# Antibody Fv variants against a polyketide cyclase

The target is a polyketide cyclase from a Porticoccaceae bacterium, or possibly one domain of it.

Target sequence: MAWDIFKKPDRVDWVPGVKHCIFDGEIRTLDFPGVGKIREKILCLDHDRKIIEYSCIETPGNLENHHAKIEIRGNPNNDSCTLVWTVIVSPKELEPFIEQSMLGCLGAINELLTAK

Starting Fv, with heavy (HC) and light (LC) chains each numbered sequentially: VH: DVQLQESGPSLVKPSQTLSLTCSVTGDSISSLGWSWIRKFPGNRLEYMGYVNLDGDAYYNPSLKSRISITRDTSKNQYYLDLNSVTTEDTATYYCANFFGTYWGQGTLVTVSA VL: DIVLTQSPATLSVTPGNSVSLSCRASQSVLRALHWYQQKSHESPRLLIKYNRYLESGIPSRFRGRGRGTRFRLSINSVETEDFGMYFCQQTYDDHPTFGGGTKLEIK

The two are predicted to dock like this:
Amino acid sequence: MAWDIFKKPDRVDWVPGVKHCIFDGEIRTLDFPGVGKIREKILCLDHDRKIIEYSCIETPGNLENHHAKIEIRGNPNNDSCTLVWTVIVSPKELEPFIEQSMLGCLGAINELLTAK
Amino acid sequence: DVQLQESGPSLVKPSQTLSLTCSVTGDSISSLGWSWIRKFPGNRLEYMGYVNLDGDAYYNPSLKSRISITRDTSKNQYYLDLNSVTTEDTATYYCANFFGTYWGQGTLVTVSA
Amino acid sequence: DIVLTQSPATLSVTPGNSVSLSCRASQSVLRALHWYQQKSHESPRLLIKYNRYLESGIPSRFRGRGRGTRFRLSINSVETEDFGMYFCQQTYDDHPTFGGGTKLEIK
Repeated sequence: MAWDIFKKPDRVDWVPGVKHCIFDGEIRTLDFPGVGKIREKILCLDHDRKIIEYSCIETPGNLENHHAKIEIRGNPNNDSCTLVWTVIVSPKELEPFIEQSMLGCLGAINELLTAK
Repeated sequence: DVQLQESGPSLVKPSQTLSLTCSVTGDSISSLGWSWIRKFPGNRLEYMGYVNLDGDAYYNPSLKSRISITRDTSKNQYYLDLNSVTTEDTATYYCANFFGTYWGQGTLVTVSA
Repeated sequence: DIVLTQSPATLSVTPGNSVSLSCRASQSVLRALHWYQQKSHESPRLLIKYNRYLESGIPSRFRGRGRGTRFRLSINSVETEDFGMYFCQQTYDDHPTFGGGTKLEIK
């Protein structure tokens, strides 16, 4: 089930190159290859709606704003689901970098869901 | 456009330190992670290591005792130092960004007495 | 280290035919596997990210297949510009590694 990947904020096997995450109940800290140590605040964790929202609050580089949401929408006709991943980031020059990172994660997520 | 150019000696003696510079234009080295990769005779590629945006470096375990990757953000350059070289270190050395979308042209370094 | 084993070492093909190059990982890398091309006297060129996404400017005749430990690069209707070395690379862990390469040459 896709929500099993995201419902525990310290689970990072879906993020390429990240092996370790420390989660204190509010903020997760991880070492992201190519970037360095980042910290993300979990803004919302709603198990009923299967929504996690988070924002990067500390990172190397020039990130000004970051807000992300992952929502898992089930298909009532079968066991499939739709992952909706929305990221708002500034400055806009960071969008290609964020997109490339998201593509890597989507590949890992798909593998985890189909490896059963 | 982001451009990378390797520079340094083309000939180094055994037991010396191989020092290379990658000069980056078209973007700040503080906005990407950066790598060193080498190609041996016989077309084998080896990932040597990378430096993150925060300046921390990560190295191939087989090289860890003798490699250093550093940077100078004021010059927009990053560096490879490889200590105690032998003839087995003869290779074409490439700088590249972490994601592999930008590469330098490569520089052949020969280790010979 | 995650070892990537590419086969065959050399693949001879007549232009117009299709080929498939193999890359096997010593452990699962999920889909964190990428393909590079290197022609003589050139730098490596990224072709496919995460075994699925074509890099900008790469023709659609290149395709990645597989996941986990077994990956293939397909080239439909090989063109003369396609000859050269092909490498897979994994970025699953914090120590990226390359495969040994496959040389694609004219038959």

All structures and binding changes here are computed predictions, not measurements.

## 1. HC Ile29→Leu

The modelled interface improves with HC Ile29→Leu, which enters the baseline. Neither side chain makes steady target contact from this CDR-H1 position. Elsewhere, HC Asp54 gains hydrogen bonds to the backbone of target Val35 and Lys37, while HC Tyr50 leaves target Pro33. The benefit is probably indirect, perhaps through how the loops settle.

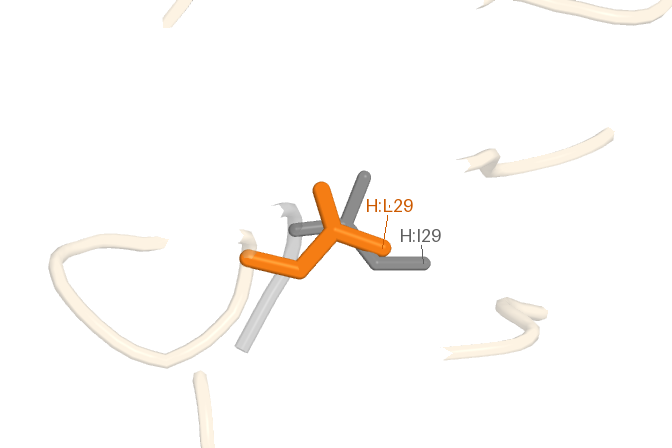
HC Ile29→Leu, with the old side chain gray and the new one orange; target residues, blue in close-ups, are too distant to appear. Here and below, any dashes link polar atoms that lie close in one sampled model; a bond that most other predictions lack is treated as absent in the text.

## 2. HC Leu32→Ile

HC Leu32→Ile, also in CDR-H1, is computed to be favorable and is kept. Isoleucine lies against target Gly34 and Phe97, as leucine did. HC Ser30 now meets target Gly61 and forms a backbone hydrogen bond with Asn62, and HC Leu53 forms one with target Gly34. Branching nearer the backbone may steady the loop while preserving its hydrophobic contact.

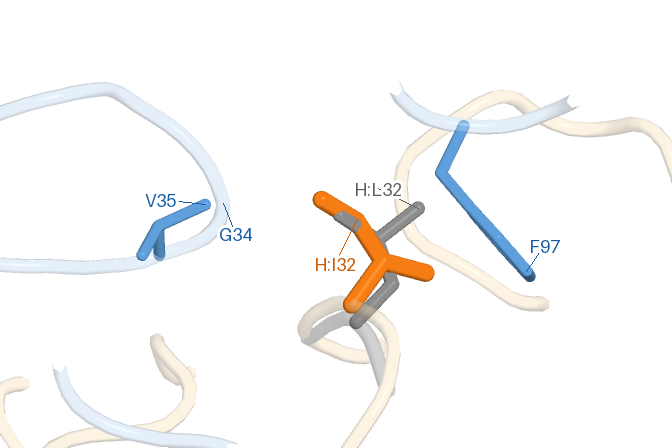
HC Leu32→Ile beside target Gly34, Val35 and Phe97.

## 3. HC Ser30→Thr

With HC Ser30→Thr, the modelled interface deteriorates, so serine stays. Serine sits against target Gly61 and Asn62 and bonds to the latter's backbone, whereas threonine only grazes Asn62. HC Leu53 also loses its bond to target Gly34 and its contact with Pro60. The extra methyl group may hinder a close approach to this target loop.

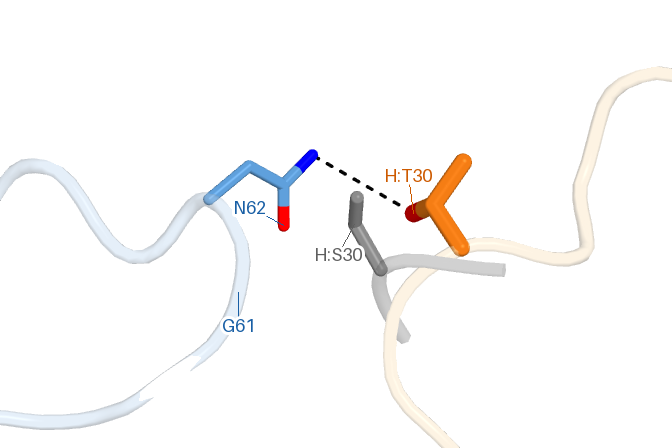
HC Ser30→Thr near target Gly61 and Asn62.

## 4. LC Arg31→His

LC Arg31→His in CDR-L1 leaves the modelled interface about level and is not adopted. Arginine touches target Gly107 and forms a salt bridge with Glu111. Histidine gives up that bridge, but rests on Gly107 and Ala108 and hydrogen-bonds to the Gly104 backbone. These contacts along the target helix appear to be an even exchange.

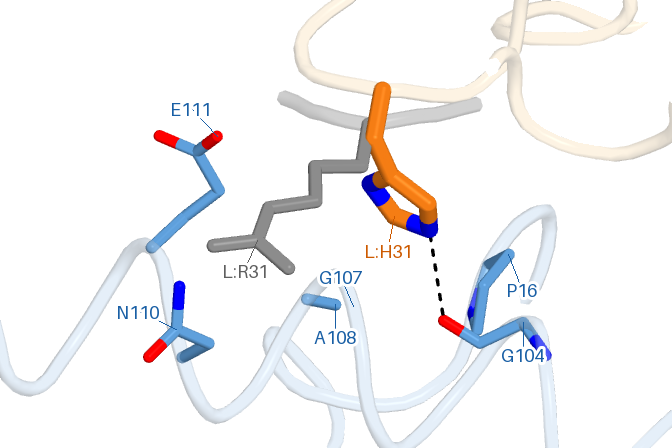
LC Arg31→His with target residues including Gly104, Gly107, Ala108 and Glu111.

## 5. HC Ile32→Asn + HC Phe99→Tyr

The pair HC Ile32→Asn + HC Phe99→Tyr is computed to be unfavorable and is dropped. In CDR-H3, tyrosine retains target Phe97 and Gln100 and adds Ser101. Asn32 keeps target Phe97 but loses Gly34, and the hydrogen bonds from HC Gly33 and Asn52 to Gly34 disappear. New bonds to target Asn62 apparently do not compensate. A polar residue may suit position 32 poorly, though neither change is tested alone.

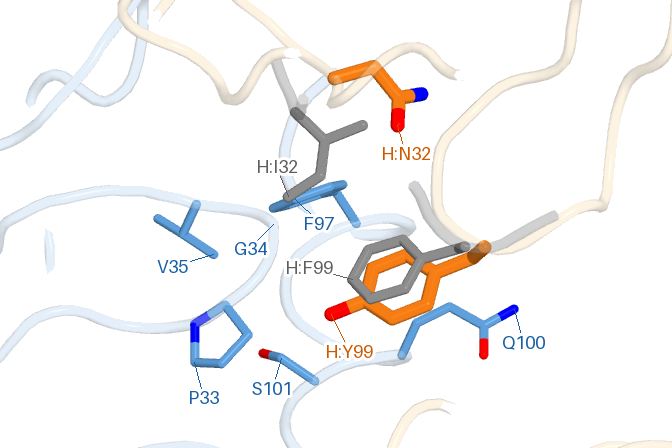
HC Ile32→Asn + HC Phe99→Tyr around target Gly34, Phe97, Gln100 and Ser101.

## 6. HC Leu53→Val + LC Arg31→Tyr

The modelled interface deteriorates under HC Leu53→Val + LC Arg31→Tyr, and the baseline stands. In CDR-H2, the shorter valine still touches target Val35 and Pro60, but the backbone bond to Gly34 goes, as does the bond from HC Asp54 to target Lys37. Tyrosine trades the salt bridge with target Glu111 for a hydrogen bond to Asn110. Histidine lost that bridge harmlessly, so the loosened CDR-H2 is a plausible but unproven cause.

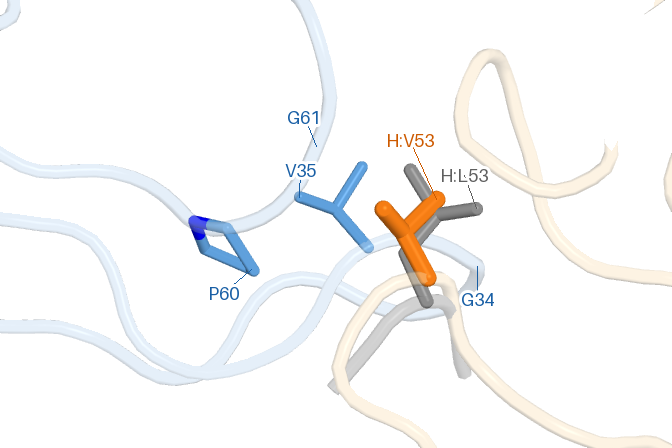
HC Leu53→Val beside target Gly34, Val35, Pro60 and Gly61.

## 7. HC Ser30→Thr + LC Tyr53→His

Combining HC Ser30→Thr + LC Tyr53→His is computed to be unfavorable, and neither is carried forward. In CDR-L2, histidine covers target Leu103 as tyrosine did. Threonine again loses the backbone bond to target Asn62, while HC Ile32 and Leu53 lose their hold on target Gly34. The resemblance to variant 3 suggests threonine is the liability.

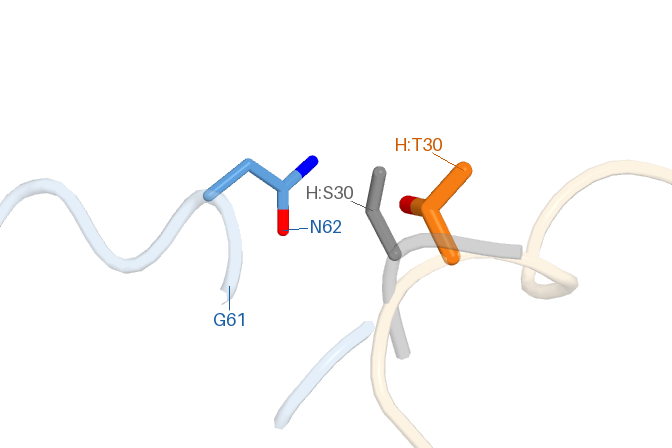
HC Ser30→Thr next to target Gly61 and Asn62.

## 8. HC Ser30→Thr + HC Phe98→Ser

HC Ser30→Thr + HC Phe98→Ser makes the modelled interface deteriorate sharply and is discarded. No reliable binding arrangement emerges, so the new contacts are unknown. In the baseline, the ring of HC Phe98 in CDR-H3 lies against target Pro33 and Gly34. Serine offers little of that nonpolar surface, which probably compounds the cost of threonine.

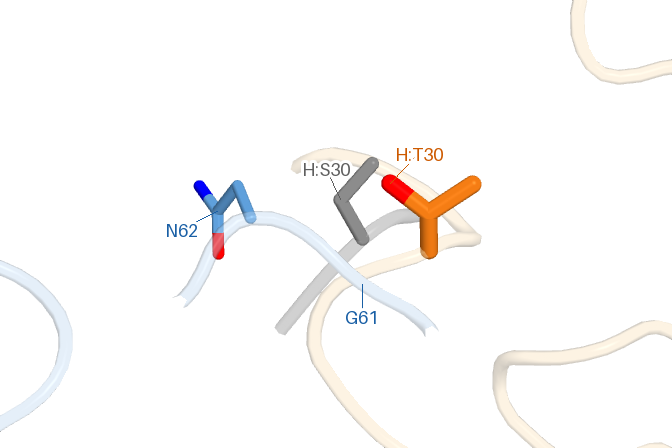
HC Ser30→Thr, overlaid on the baseline pose near target Gly61 and Asn62.

## 9. LC Leu30→Ile

LC Leu30→Ile is computed to be roughly neutral, and the baseline keeps leucine. Leucine contacts target Ala108 and Glu111 from CDR-L1, while isoleucine retains only Glu111. The Ala108 contact therefore seems to contribute little.

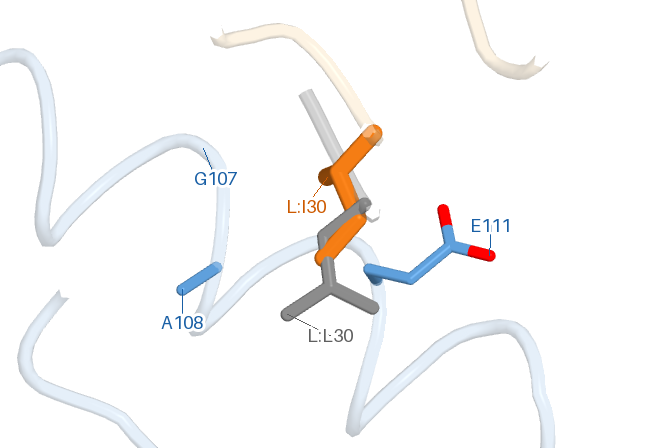
LC Leu30→Ile facing target Gly107, Ala108 and Glu111.

## 10. HC Gly33→Leu + HC Leu53→Val

HC Gly33→Leu + HC Leu53→Val is computed to be strongly unfavorable and is set aside. The Fv cannot be placed with confidence. Both original residues form backbone hydrogen bonds with target Gly34, and a leucine in place of CDR-H1 glycine could obstruct so close an approach. Val53 still allowed a defined complex in variant 6, which casts suspicion on Leu33 without isolating it.

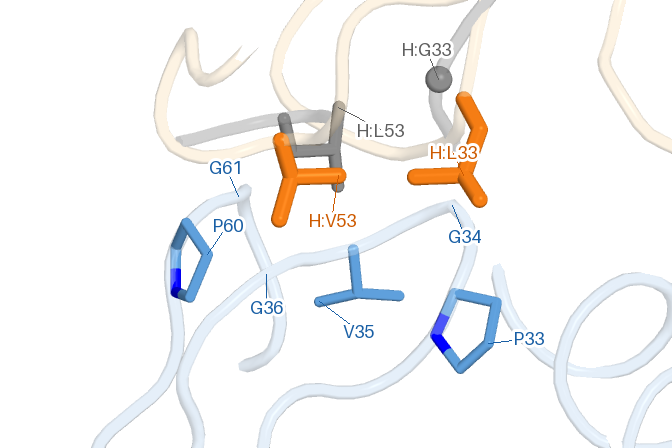
HC Gly33→Leu + HC Leu53→Val, overlaid on the baseline pose by target Pro33 to Gly36, Pro60 and Gly61.

## 11. HC Asn52→Asp

After HC Asn52→Asp, the modelled interface deteriorates severely, so asparagine remains. This CDR-H2 residue lies along target Gly34, Val35 and Gly36 and hydrogen-bonds to the Gly34 backbone. The variant yields no trustworthy complex. Aspartate is similar in size, but is charged and lacks the amide's hydrogen-bond donor, so it probably pairs poorly with backbone carbonyls.

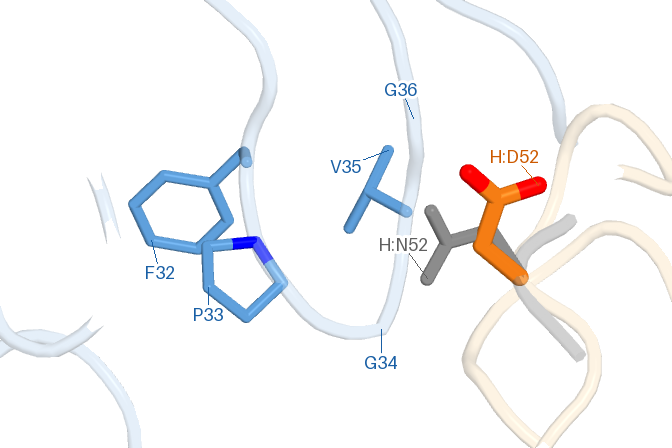
HC Asn52→Asp, overlaid on the baseline pose along target Phe32 to Gly36.

## 12. LC Leu30→Ile + LC Arg31→Asn

With LC Leu30→Ile + LC Arg31→Asn, the modelled interface improves, and both join the baseline. Ile30 again keeps only target Glu111. Asn31 touches target Gly107 but gives up the Glu111 salt bridge, and LC Arg67 loses a hydrogen bond to target Thr114. These losses do not explain the gain. Since Ile30 alone was neutral, the comparison points to Asn31, at least in this pairing.

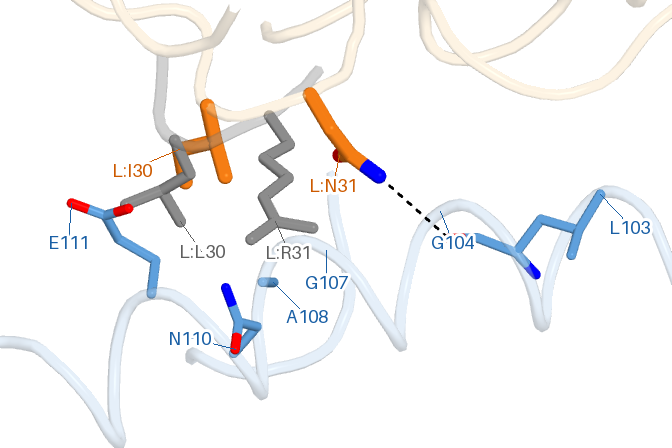
LC Leu30→Ile + LC Arg31→Asn with target residues including Gly107, Ala108 and Glu111.

## 13. HC Asn52→Met + HC Asp54→Asn

The variant HC Asn52→Met + HC Asp54→Asn is computed to be highly unfavorable and goes no further. Its placement is too uncertain to assign contacts. In the baseline, these CDR-H2 residues hydrogen-bond to the backbone of target Gly34, Val35 and Lys37. Methionine, like aspartate, lacks a side-chain donor, consistent with a need for the amide at position 52. The effect of Asn54 cannot be separated.

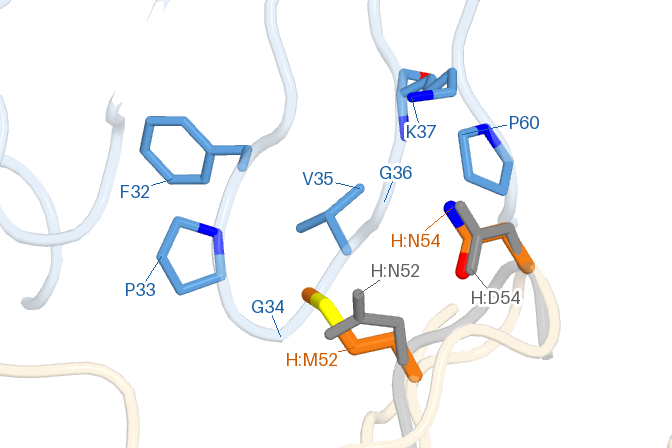
HC Asn52→Met + HC Asp54→Asn, overlaid on the baseline pose by target Phe32 to Lys37 and Pro60.

## 14. HC Gly100→Leu + LC Tyr53→His

HC Gly100→Leu + LC Tyr53→His is computed to be favorable and becomes the baseline. Position 100 in CDR-H3 has no steady target contact before or after, and His53 keeps target Leu103. HC Ser31 gains a hydrogen bond to target Asn62, and HC Asn52 gains one to the target Val35 backbone. Contact with target Gly107 passes from LC Asn31 to Ile30. Replacing a flexible glycine may stiffen CDR-H3, but either change could be responsible.

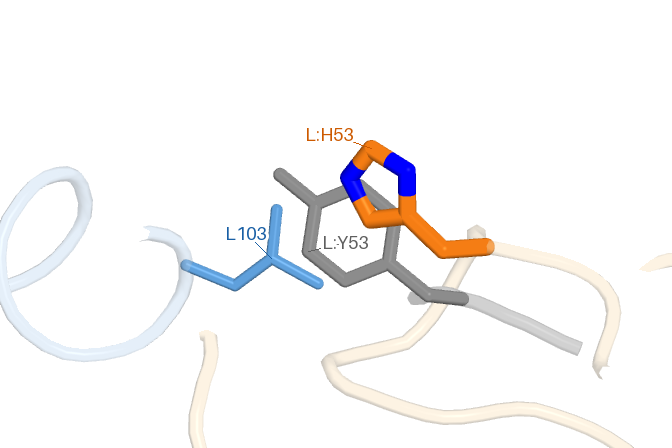
LC Tyr53→His against target Leu103.

## 15. HC Ser31→Gly

The modelled interface is essentially unchanged by HC Ser31→Gly, and serine is retained. In CDR-H1, serine hydrogen-bonds to target Asn62 and touches Phe97, while glycine merely brushes Val35, Leu94 and Phe97. The serine side chain appears dispensable.

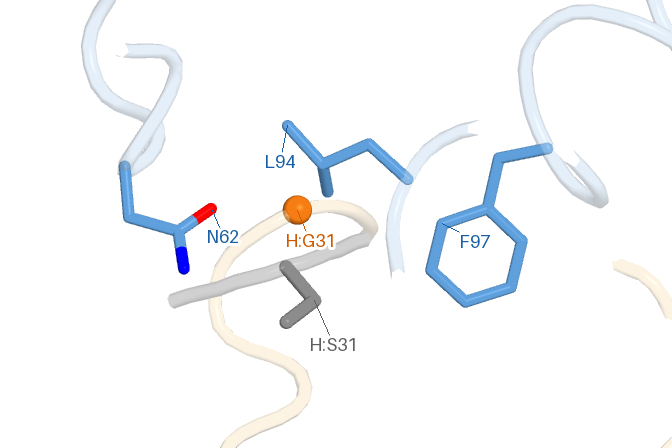
HC Ser31→Gly near target Asn62, Leu94 and Phe97.

## The resulting design

Variant 14 is the best overall, with a confidently modelled interface and predicted binding far better than at the start. It carries HC Ile29→Leu + Leu32→Ile + Gly100→Leu and LC Leu30→Ile + Arg31→Asn + Tyr53→His.

Final sequence: VH: DVQLQESGPSLVKPSQTLSLTCSVTGDSLSSIGWSWIRKFPGNRLEYMGYVNLDGDAYYNPSLKSRISITRDTSKNQYYLDLNSVTTEDTATYYCANFFLTYWGQGTLVTVSA VL: DIVLTQSPATLSVTPGNSVSLSCRASQSVINALHWYQQKSHESPRLLIKYNRHLESGIPSRFRGRGRGTRFRLSINSVETEDFGMYFCQQTYDDHPTFGGGTKLEIK

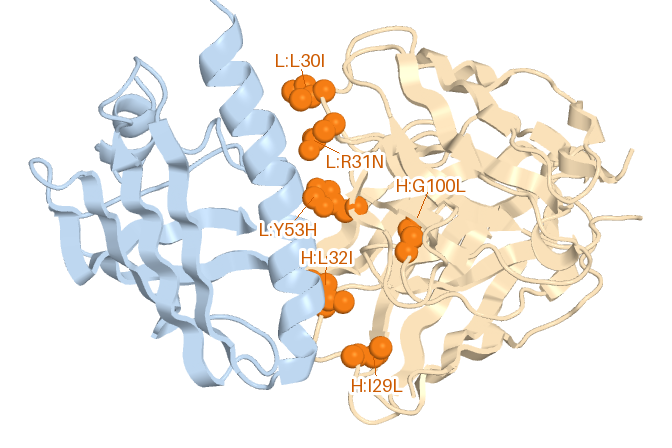
The final complex, with the target pale blue, the binder pale orange and the changed side chains as orange spheres.

## What this target wants

The predictions favor close backbone pairing with target Gly34 to Lys37, supplied by HC Gly33, Asn52, Leu53 and Asp54. The amide of Asn52 has the clearest support, while evidence for glycine at 33 and leucine at 53 comes from paired changes. Around this core, they favor a small serine at HC 30 against target Asn62, isoleucine at HC 32 against Gly34 and Phe97, and probably an aromatic ring at HC 98 over Pro33. Leucine at HC 29 helps without steady contact.

The target helix from Phe97 to Glu111, met by HC Phe99 and the LC, appears more tolerant. Compact asparagine suits LC 31 alongside Ile30, with no need for arginine's salt bridge, and either ring tried at LC 53 covers target Leu103.

The models argue against aspartate at HC 52 and threonine at HC 30. Less directly, they discourage methionine at HC 52, bulk at HC 33, valine at HC 53, and small polar residues at HC 32 or 98.